The target is a DUF2795 domain-containing protein from Amycolatopsis.

Target sequence: MNDHAVGWRIEAFRESDELVEWYSDLPPGTSHHVLERVLGVDDMSMPEGYPVTAEQVRAVLDYFDVPEGAAGPLDDARFAYFVAAFADTRTTKPASGPSSGGQTPP

Starting minibinder: SEQVAEAKRILHRAELSYEEQADSLSPEDRAEAEAYVAEMARLLERLIRILKRRPPSPATEALVERIRELHFQVQEVFAGLPLFRAFRAANQ

Predicted starting complex, target first:
């Protein structure tokens, strides 16, 4: 079994086609217990995409001091938001602190 | 349909993870992850075809659950994540 970190990310899916418009990785080592507190939800121990509101996304961005531009636009009419677990093996690098996460899919 | 929307999002999430991780995988692991994602896509197409003709049912919900399980198998190829393994155990 690999000892890789579980990562968390904010996802913004387009309501029109269910494809991701943007996503932003939260700092490595982010605990689901912290996310439960910040989001006000009871249980995020399962590796799911948890639906969240734009206001909850804002709270997460503020809590982690996510840089301006690391996340995309917030528009509840166009996007459905999720905070989702993933296997985060690509962002683990020596020497780097929390990195930007505001990635647009290819 | 909400089942189709959920299944599409699960598949897209798996595709994103694969695109991010592919360069760090062995050829064998890459092929395994690709096979899981391809099966998810086949099940999604089957789900869409069924729901064109019939309302949501326990059988269509089972298809969504199989797609979700395949997504966890993709994640396990990337890393042995305790959260994903605990989820699978609780759902068997």
């Amino acid at each position: 079994m690999n000892d890789h970190a579980v990562g968390w990310r904010i996802e913004a899916f387009r309501e029109s086609d269910e494809l991701v418009e943007w996503y932003s990785d939260l700092p490595p080592g982010t605990s689901h217990h912290v996310l439960e507190r910040v989001l006000g939800v009871d249980d995020m121990s399962m590796p799911e995409g948890y639906p969240v509101t734009a206001e909850q996304v804002r709270a997460v961005l503020d809590y982690f001091d996510v840089p301006e531009g690391a996340a995309g636009p917030l528009d509840d009419a166009r996007f459905a938001y999720f905070v989702a677990a993933f296997a985060d093996t690509r962002t683990t690098k020596p020497a780097s602190g929390p990195s930007s996460g505001g990635q647009t899919p290819p | 349909s909400e089942q189709v929307a959920e299944a599409k999002r699960i598949l897209h999430r798996a595709e994103l993870s694969y695109e991010e991780q592919a360069d760090s995988l062995s050829p064998e692991d890459r092929a395994e992850a690709e096979a899981y994602v391809a099966e998810m896509a086949r099940l999604l197409e089957r789900l869409i075809r069924i729901l064109k003709r019939r309302p949501p049912s326990p059988a269509t919900e089972a298809l969504v659950e199989r797609i979700r399980e395949l997504h966890f198998q993709v994640q396990e190829v990337f890393a042995g994540l305790p959260l994903f393994r605990a989820f699978r155990a609780a759902n068997q």

Nothing here is measured in a lab: every structure and every outcome is a computer prediction.

## Phe78Leu and Phe87Tyr

The binder's Phe78, on helix 3, rests against target Ala87, while its Phe87, on helix 4, lies on target Met46 and Pro47. What happens when Phe78Leu removes one ring and Phe87Tyr adds a hydroxyl to the other?

The mutant ranks about level with the starting design, which remains the incumbent, the best so far. Tyr87 keeps both neighbors, and Leu78 has no lasting contact, suggesting that the touch on Ala87 contributes little.

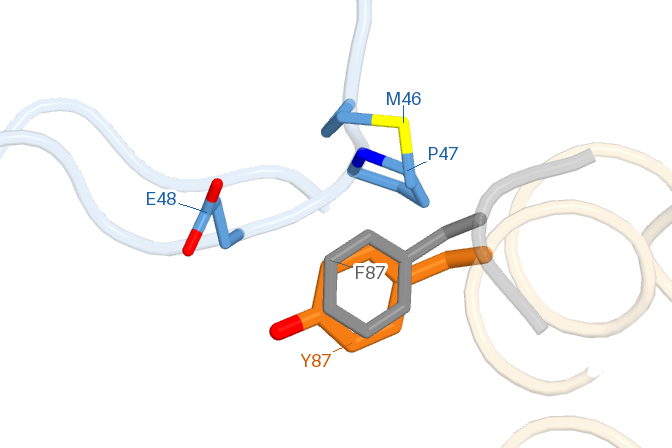
Phe87Tyr beside target Met46, Pro47 and Glu48, with the old side chain gray, the new one orange and target residues blue. Each close-up shows one of several predicted models, with close polar atoms joined by dashes; a bond that most other predictions lack is treated as absent in the text.

## Arg9Ala and Arg68Tyr

On helix 1, binder Arg9 lies against target Phe13 and Phe82 and forms a salt bridge with Glu18. On helix 3, Arg68 pairs with target Glu48. How does the design respond to Arg9Ala with Arg68Tyr?

It ranks far worse, and the calculation cannot place it reliably on the target. Removing positive charges that face glutamates is a likely cause, though this mutant cannot separate the two changes.

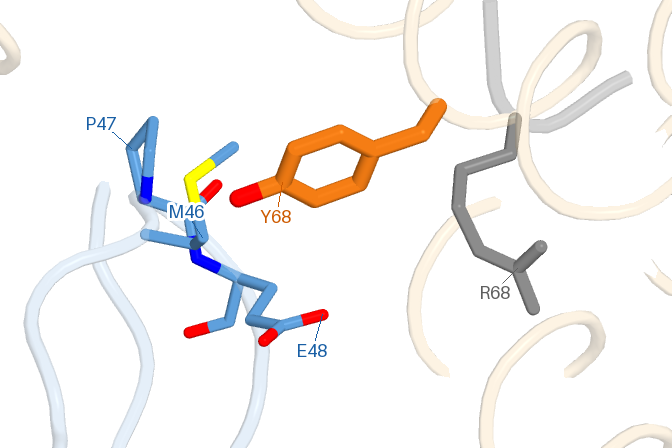
Arg68Tyr with target Met46, Pro47 and Glu48.

## Glu20Trp

Binder Glu20, on helix 1, makes a salt bridge to the target's Arg9 and a hydrogen bond to its Tyr23. What does a broad aromatic ring do here, in Glu20Trp?

The change is predicted to diminish binding. Trp20 only grazes target Arg9, Tyr23, Asp25 and Phe86, which apparently cannot make up for the lost polar bonds.

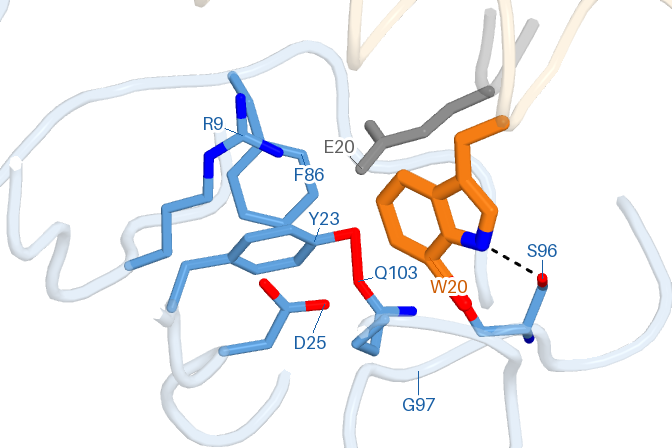
Glu20Trp among target residues including Arg9, Tyr23, Asp25 and Phe86.

## Phe78Leu

The incumbent still has Phe78 against target Ala87. What does Phe78Leu do alone?

The ranking hardly moves. The smaller leucine just brushes Ala87, so close packing at this spot seems dispensable.

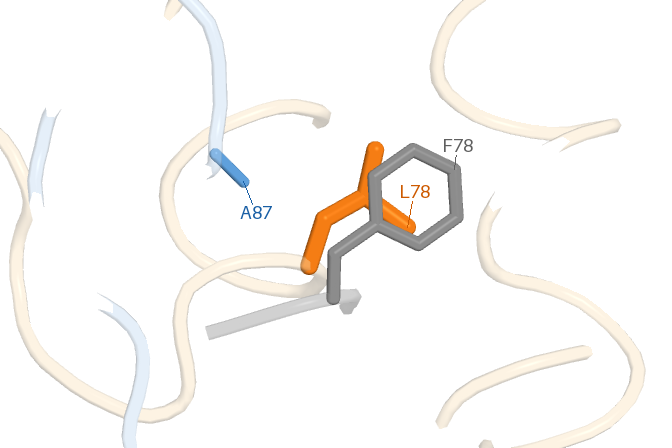
Phe78Leu next to target Ala87.

## His12Asn and Phe87Tyr

Binder His12, on helix 1, touches target Phe13, Leu19 and Val20 and hydrogen-bonds to the Val20 backbone. What follows if His12Asn is combined with Phe87Tyr, at the ring lying on target Met46 and Pro47?

The calculation favors the pair, and this mutant becomes the incumbent. Asn12 keeps the backbone bond and the contacts with Phe13 and Leu19, while Tyr87 holds only Pro47. A small amide can evidently supply the bond that histidine made, but the contacts do not explain the gain, and neither change can claim it alone.

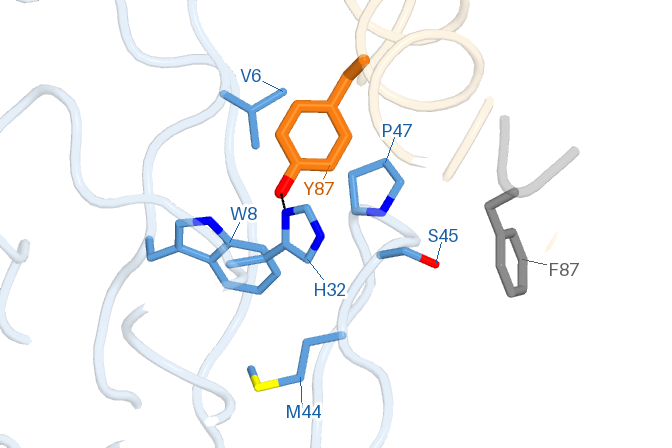
Phe87Tyr, with the old binder overlaid on the new pose, near target residues including Val6, Trp8 and Pro47.

## Lys8Tyr

Binder Lys8, on helix 1, lies alongside target Glu18. How does Lys8Tyr fare?

This mutant is a much poorer predicted binder, with no dependable placement on the target. Even without a salt bridge, a flexible, positive lysine probably suits the acidic loop of target Asp17 and Glu18 better than a bulky neutral ring.

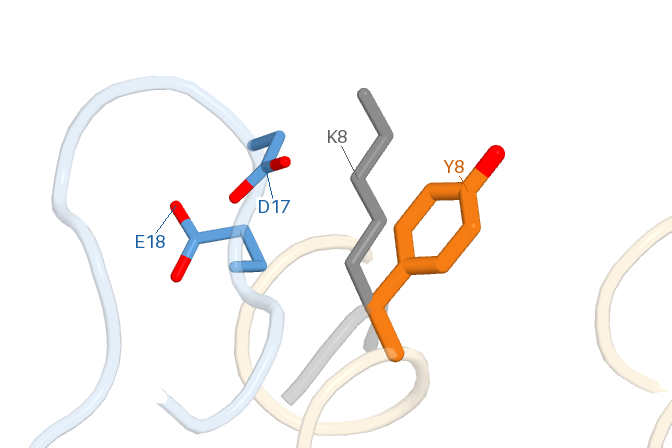
Lys8Tyr beside target Asp17 and Glu18.

## Arg9Val

The binder's Arg9 contacts target Phe13, Phe82 and Glu18, pairing its charge with the last. What comes of Arg9Val, which puts a short hydrophobic side chain there?

The calculation strongly disfavors it. Val9 touches the same residues but cannot form the salt bridge, which points to charge pairing as a key part of arginine's role.

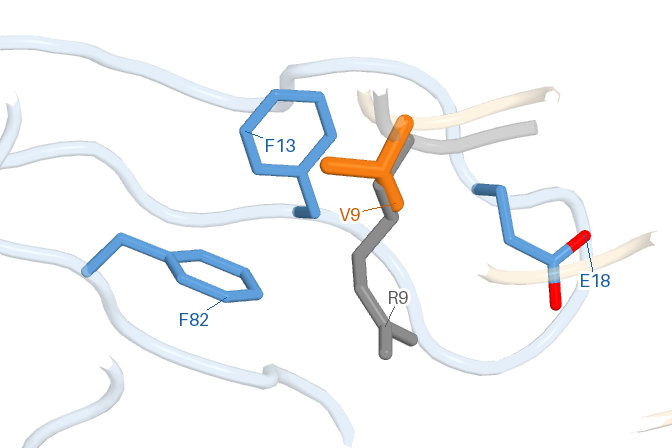
Arg9Val with target Phe13, Glu18 and Phe82.

## Arg13Gln

One turn along helix 1, binder Arg13 forms a salt bridge with target Glu11. What is the effect of Arg13Gln, which stays polar but is shorter and neutral?

Predicted binding falls sharply, and no trustworthy pose emerges. Polarity alone seems insufficient opposite Glu11, which probably calls for arginine's charge, its reach or both.

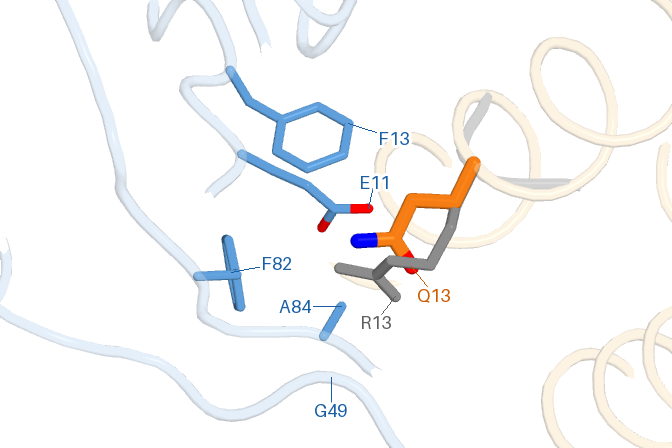
Arg13Gln, overlaid on the earlier design's pose, with target Glu11, Phe13, Gly49, Phe82 and Ala84.

## Gln21Asn

In the incumbent, Gln21 of helix 1 only skims target Ala87 and Thr89. Does shortening it by a carbon, with Gln21Asn, make a difference?

The two designs rank about equally, so the incumbent stays. Asn21 lightly touches Thr89 alone; with such loose contact, there is presumably little to lose.

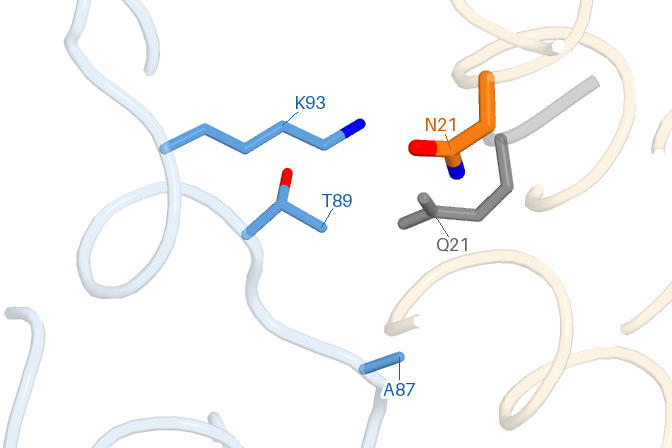
Gln21Asn near target Ala87, Thr89 and Lys93.

## Arg13Tyr and Phe78Trp

Binder Arg13 pairs with target Glu11, and binder Phe78 sits on target Ala87. What if both carry large aromatics, through Arg13Tyr and Phe78Trp?

The mutant ranks far worse, and its position on the target is uncertain. Loss of the Glu11 salt bridge is the likelier cause, since Arg13Gln has a similar effect alone, but tryptophan's bulk may contribute.

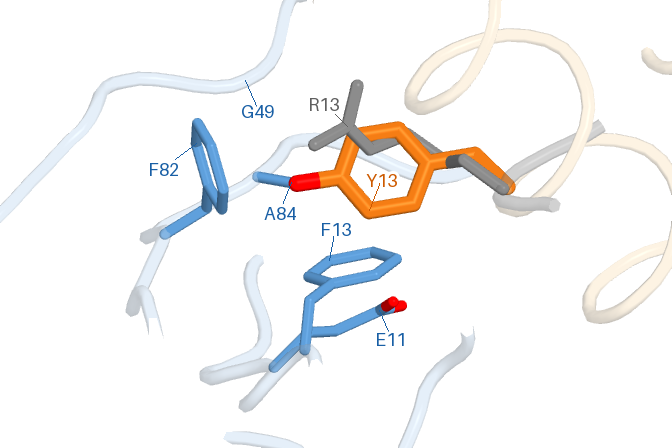
Arg13Tyr with target Glu11, Phe13, Gly49, Phe82 and Ala84.

## Glu20Gln

Binder Glu20 engages target Arg9 by charge and Tyr23 by a hydrogen bond. How does Glu20Gln, similar in shape but uncharged, compare?

It is a poorer predicted binder. Gln20 still bonds to Tyr23 and rests against it, but the salt bridge is gone, and new contacts elsewhere with target Ala87 and Thr89 do not compensate. Together with Glu20Trp, this suggests that the negative charge itself matters.

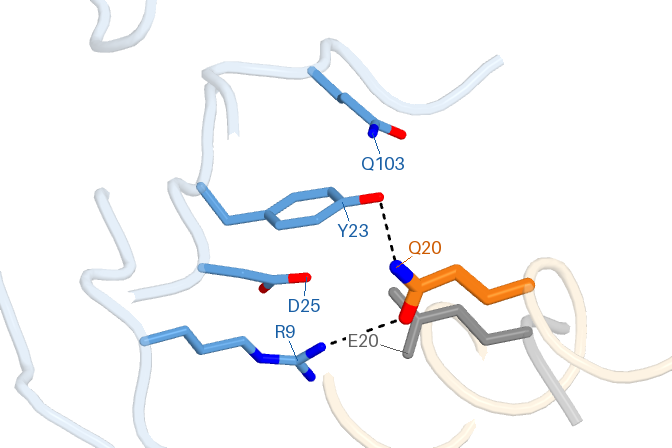
Glu20Gln with target Arg9, Tyr23, Asp25 and Gln103.

## Arg88Pro

Near the binder's end, Arg88 of helix 4 makes glancing contact with target Met46. Proline tends to interrupt helices, so what does Arg88Pro do?

The calculation shows no real preference, and the change is not kept. Pro88 has no persistent partner, the pose shifts, and binder Phe84 picks up target Met1. The position may be too peripheral to matter much.

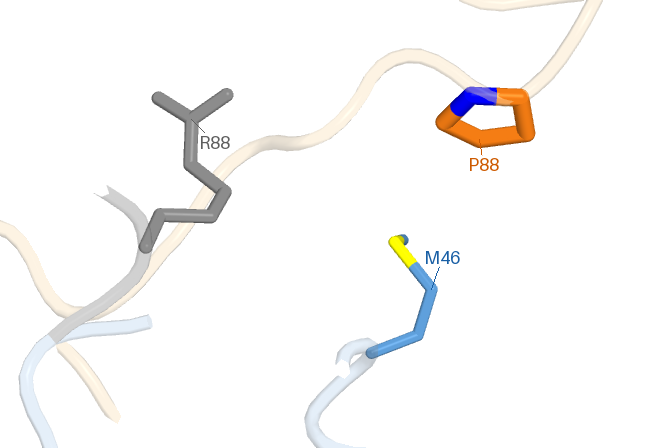
Arg88Pro near target Met46, with the old binder overlaid on the new pose.

## Gln75Leu

Binder Gln75, on helix 3, hydrogen-bonds to the backbone of target Ala87. What happens when Gln75Leu swaps its amide for hydrocarbon?

The change is predicted to boost binding and joins the incumbent. Leu75 settles against target Pro47 and Phe86, while binder Arg68 regains its salt bridge to target Glu48 and binder Phe72 reaches target Met46. Covering nonpolar surface is plausibly worth more here than a hydrogen bond that water could also supply.

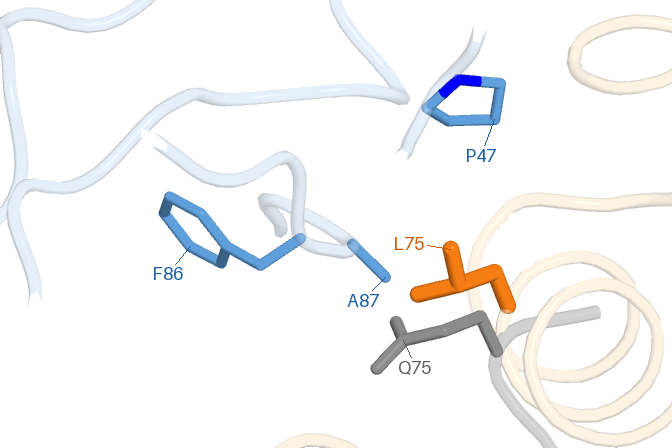
Gln75Leu with target Pro47, Phe86 and Ala87.

## Ala5Leu and Leu16Ile

On helix 1, binder Ala5 touches target Glu18, and binder Leu16 meets target Val20 and Tyr23. Ala5Leu adds bulk, while Leu16Ile moves a branch toward the backbone. Where does the pair rank?

It ranks worse than the incumbent. Both positions keep their partners, so the contacts offer no explanation, and either change could be responsible.

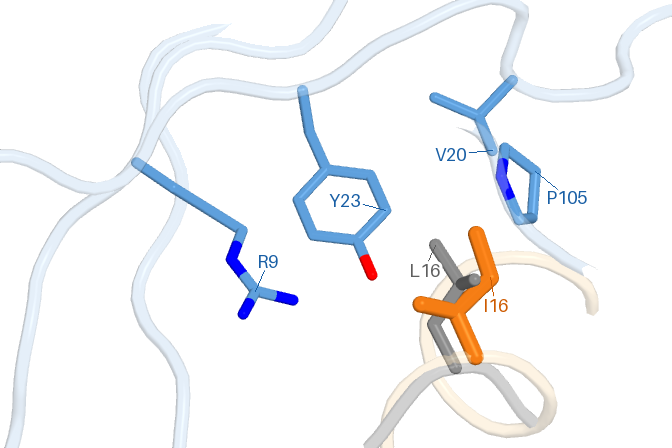
Leu16Ile with target Arg9, Val20, Tyr23 and Pro105.

## Phe78Arg

Binder Phe78 presents a nonpolar ring to target Ala87. What if Phe78Arg puts a charge there?

Predicted binding is essentially unchanged, and Phe78 stays. Arg78 also leans on Ala87; elsewhere, binder Tyr87 gains target Met46 and binder Phe84 loses target Val6. With leucine and arginine both tolerated, position 78 looks undemanding.

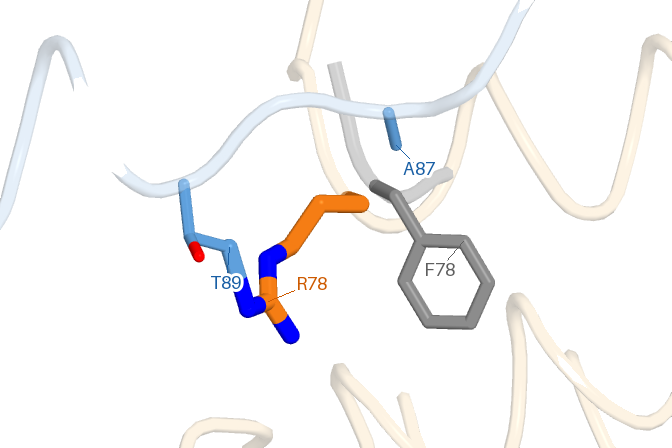
Phe78Arg beside target Ala87 and Thr89.

## Asn12Ser and Glu19Leu

Binder Asn12 touches target Phe13 and Leu19 and bonds to the Val20 backbone, whereas binder Glu19, also on helix 1, has no regular partner. What do Asn12Ser and Glu19Leu do together?

They are disfavored by the calculation. Ser12 keeps Phe13, loses target Leu19 and bonds to the backbone of Glu18 instead, while the new leucine finds no stable contact. Serine may be too short to reach Val20, although an effect of Glu19Leu cannot be excluded.

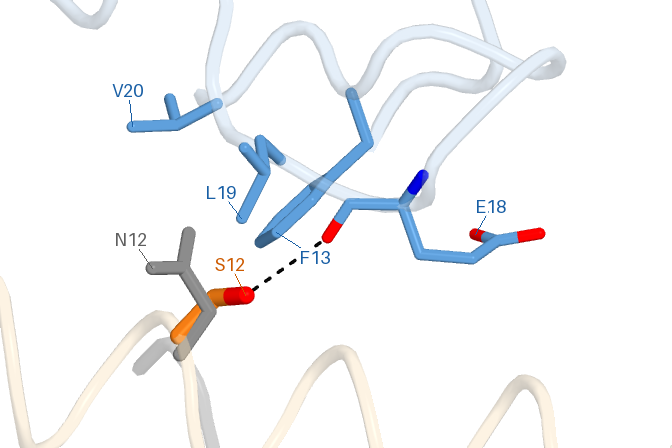
Asn12Ser with target Phe13, Glu18, Leu19 and Val20.

## Asn12His and Glu69Asp

Asn12His returns histidine to the position bonded to target Val20, and Glu69Asp shortens a helix 3 residue with no consistent target contact. How does this combination compare?

It roughly ties with the incumbent, which is retained. His12 keeps asparagine's contacts, including the backbone bond, and adds packing against Val20; Asp69 stays unengaged. Either residue seems to serve at position 12, a caution against crediting the earlier gain to His12Asn alone.

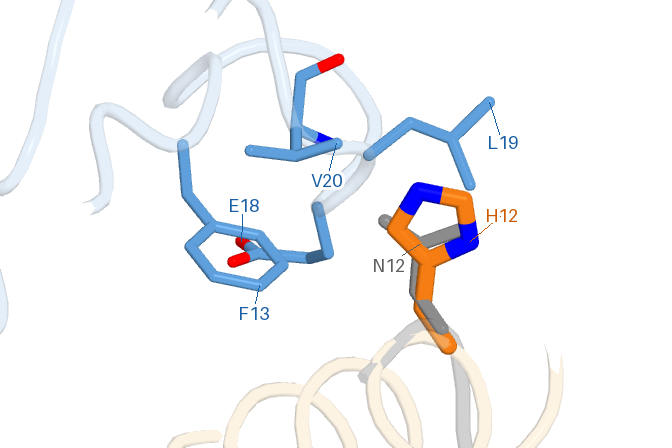
Asn12His with target Phe13, Glu18, Leu19 and Val20.

## Leu16Val

Binder Leu16 spans target Val20 and Tyr23. What results from trimming it with Leu16Val?

The mutant ranks better and takes over as incumbent. Val16 touches only Tyr23, binder Glu20 now packs against that ring too, and binder Phe84 loses target Val6. A smaller side chain may let helix 1 fit more snugly around Tyr23. That would be consistent with isoleucine, which is as large as leucine, bringing no gain, though it was tried only with Ala5Leu.

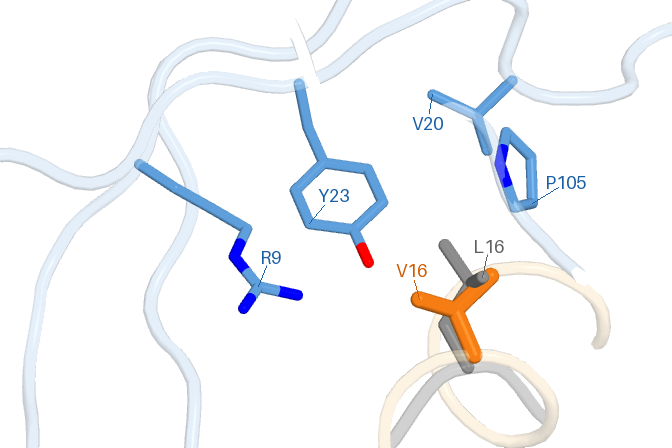
Leu16Val with target Arg9, Val20, Tyr23 and Pro105.

## Asn12Tyr

Binder Asn12 still sits against target Phe13 and Leu19, bonded to the Val20 backbone. What does the larger side chain of Asn12Tyr bring?

It is predicted to diminish binding greatly. Tyr12 touches Phe13 and Val20 but lacks the backbone bond. Binder Arg9 loses its salt bridge to target Glu18, which pairs with binder Lys8 instead, and Val16 parts from target Tyr23. The ring is probably too long for this site and unsettles its neighbors along the helix.

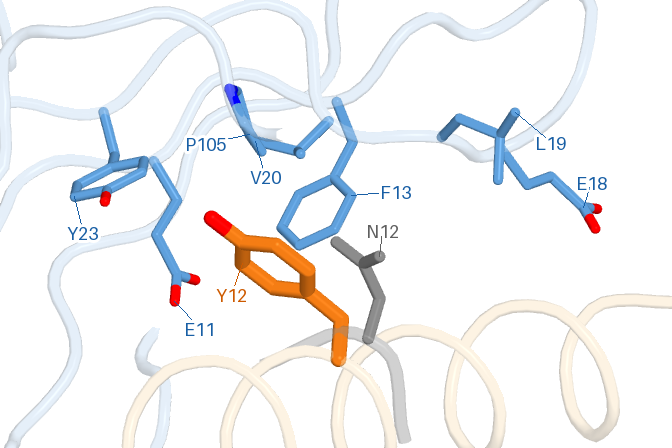
Asn12Tyr among target residues including Phe13, Glu18, Val20 and Tyr23.

## What the target wants

The best design is the Leu16Val mutant, which also carries His12Asn, Gln75Leu and Phe87Tyr. It ranks far better than the start, and its interface is predicted with confidence.

Final sequence: SEQVAEAKRILNRAEVSYEEQADSLSPEDRAEAEAYVAEMARLLERLIRILKRRPPSPATEALVERIRELHFQVLEVFAGLPLFRAYRAANQ

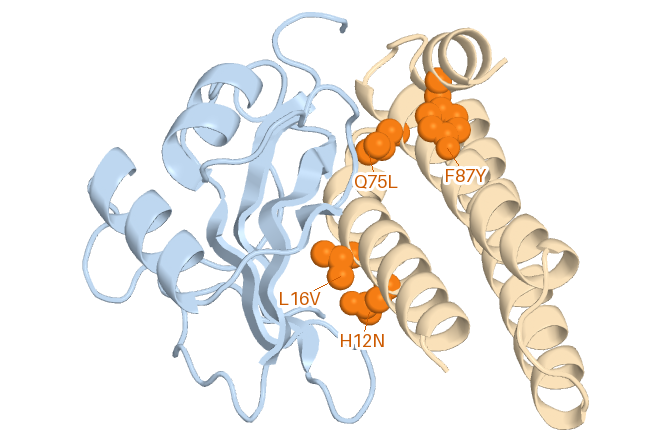
The whole final complex, with the target pale blue, the binder pale orange and side chains that differ from the start as orange spheres.

Above all, the predictions favor matching charges along binder helix 1: Lys8 and Arg9 by target Glu18, Arg13 opposite target Glu11, and Glu20 facing target Arg9 and Tyr23. Every mutant that neutralizes one of these ranks worse, and far worse when a positive charge goes.

Between those charges, they favor modest size. Position 12 suits asparagine or histidine, both able to bond to the target's Val20 backbone, and position 16 suits a compact valine against target Tyr23. On helix 3, they prefer nonpolar Leu75 by target Phe86. Nearby, binder Phe72 and Leu83 cover target Pro47 and binder Arg68 pairs with target Glu48, though no mutant isolates their worth. Positions 21, 78 and 88 appear tolerant, and the separate value of Tyr87 is unresolved.

The predictions argue against trading the charged residues of helix 1 for aromatic bulk or even similar neutral side chains, and against residues at position 12 that give up the bond to the target's Val20.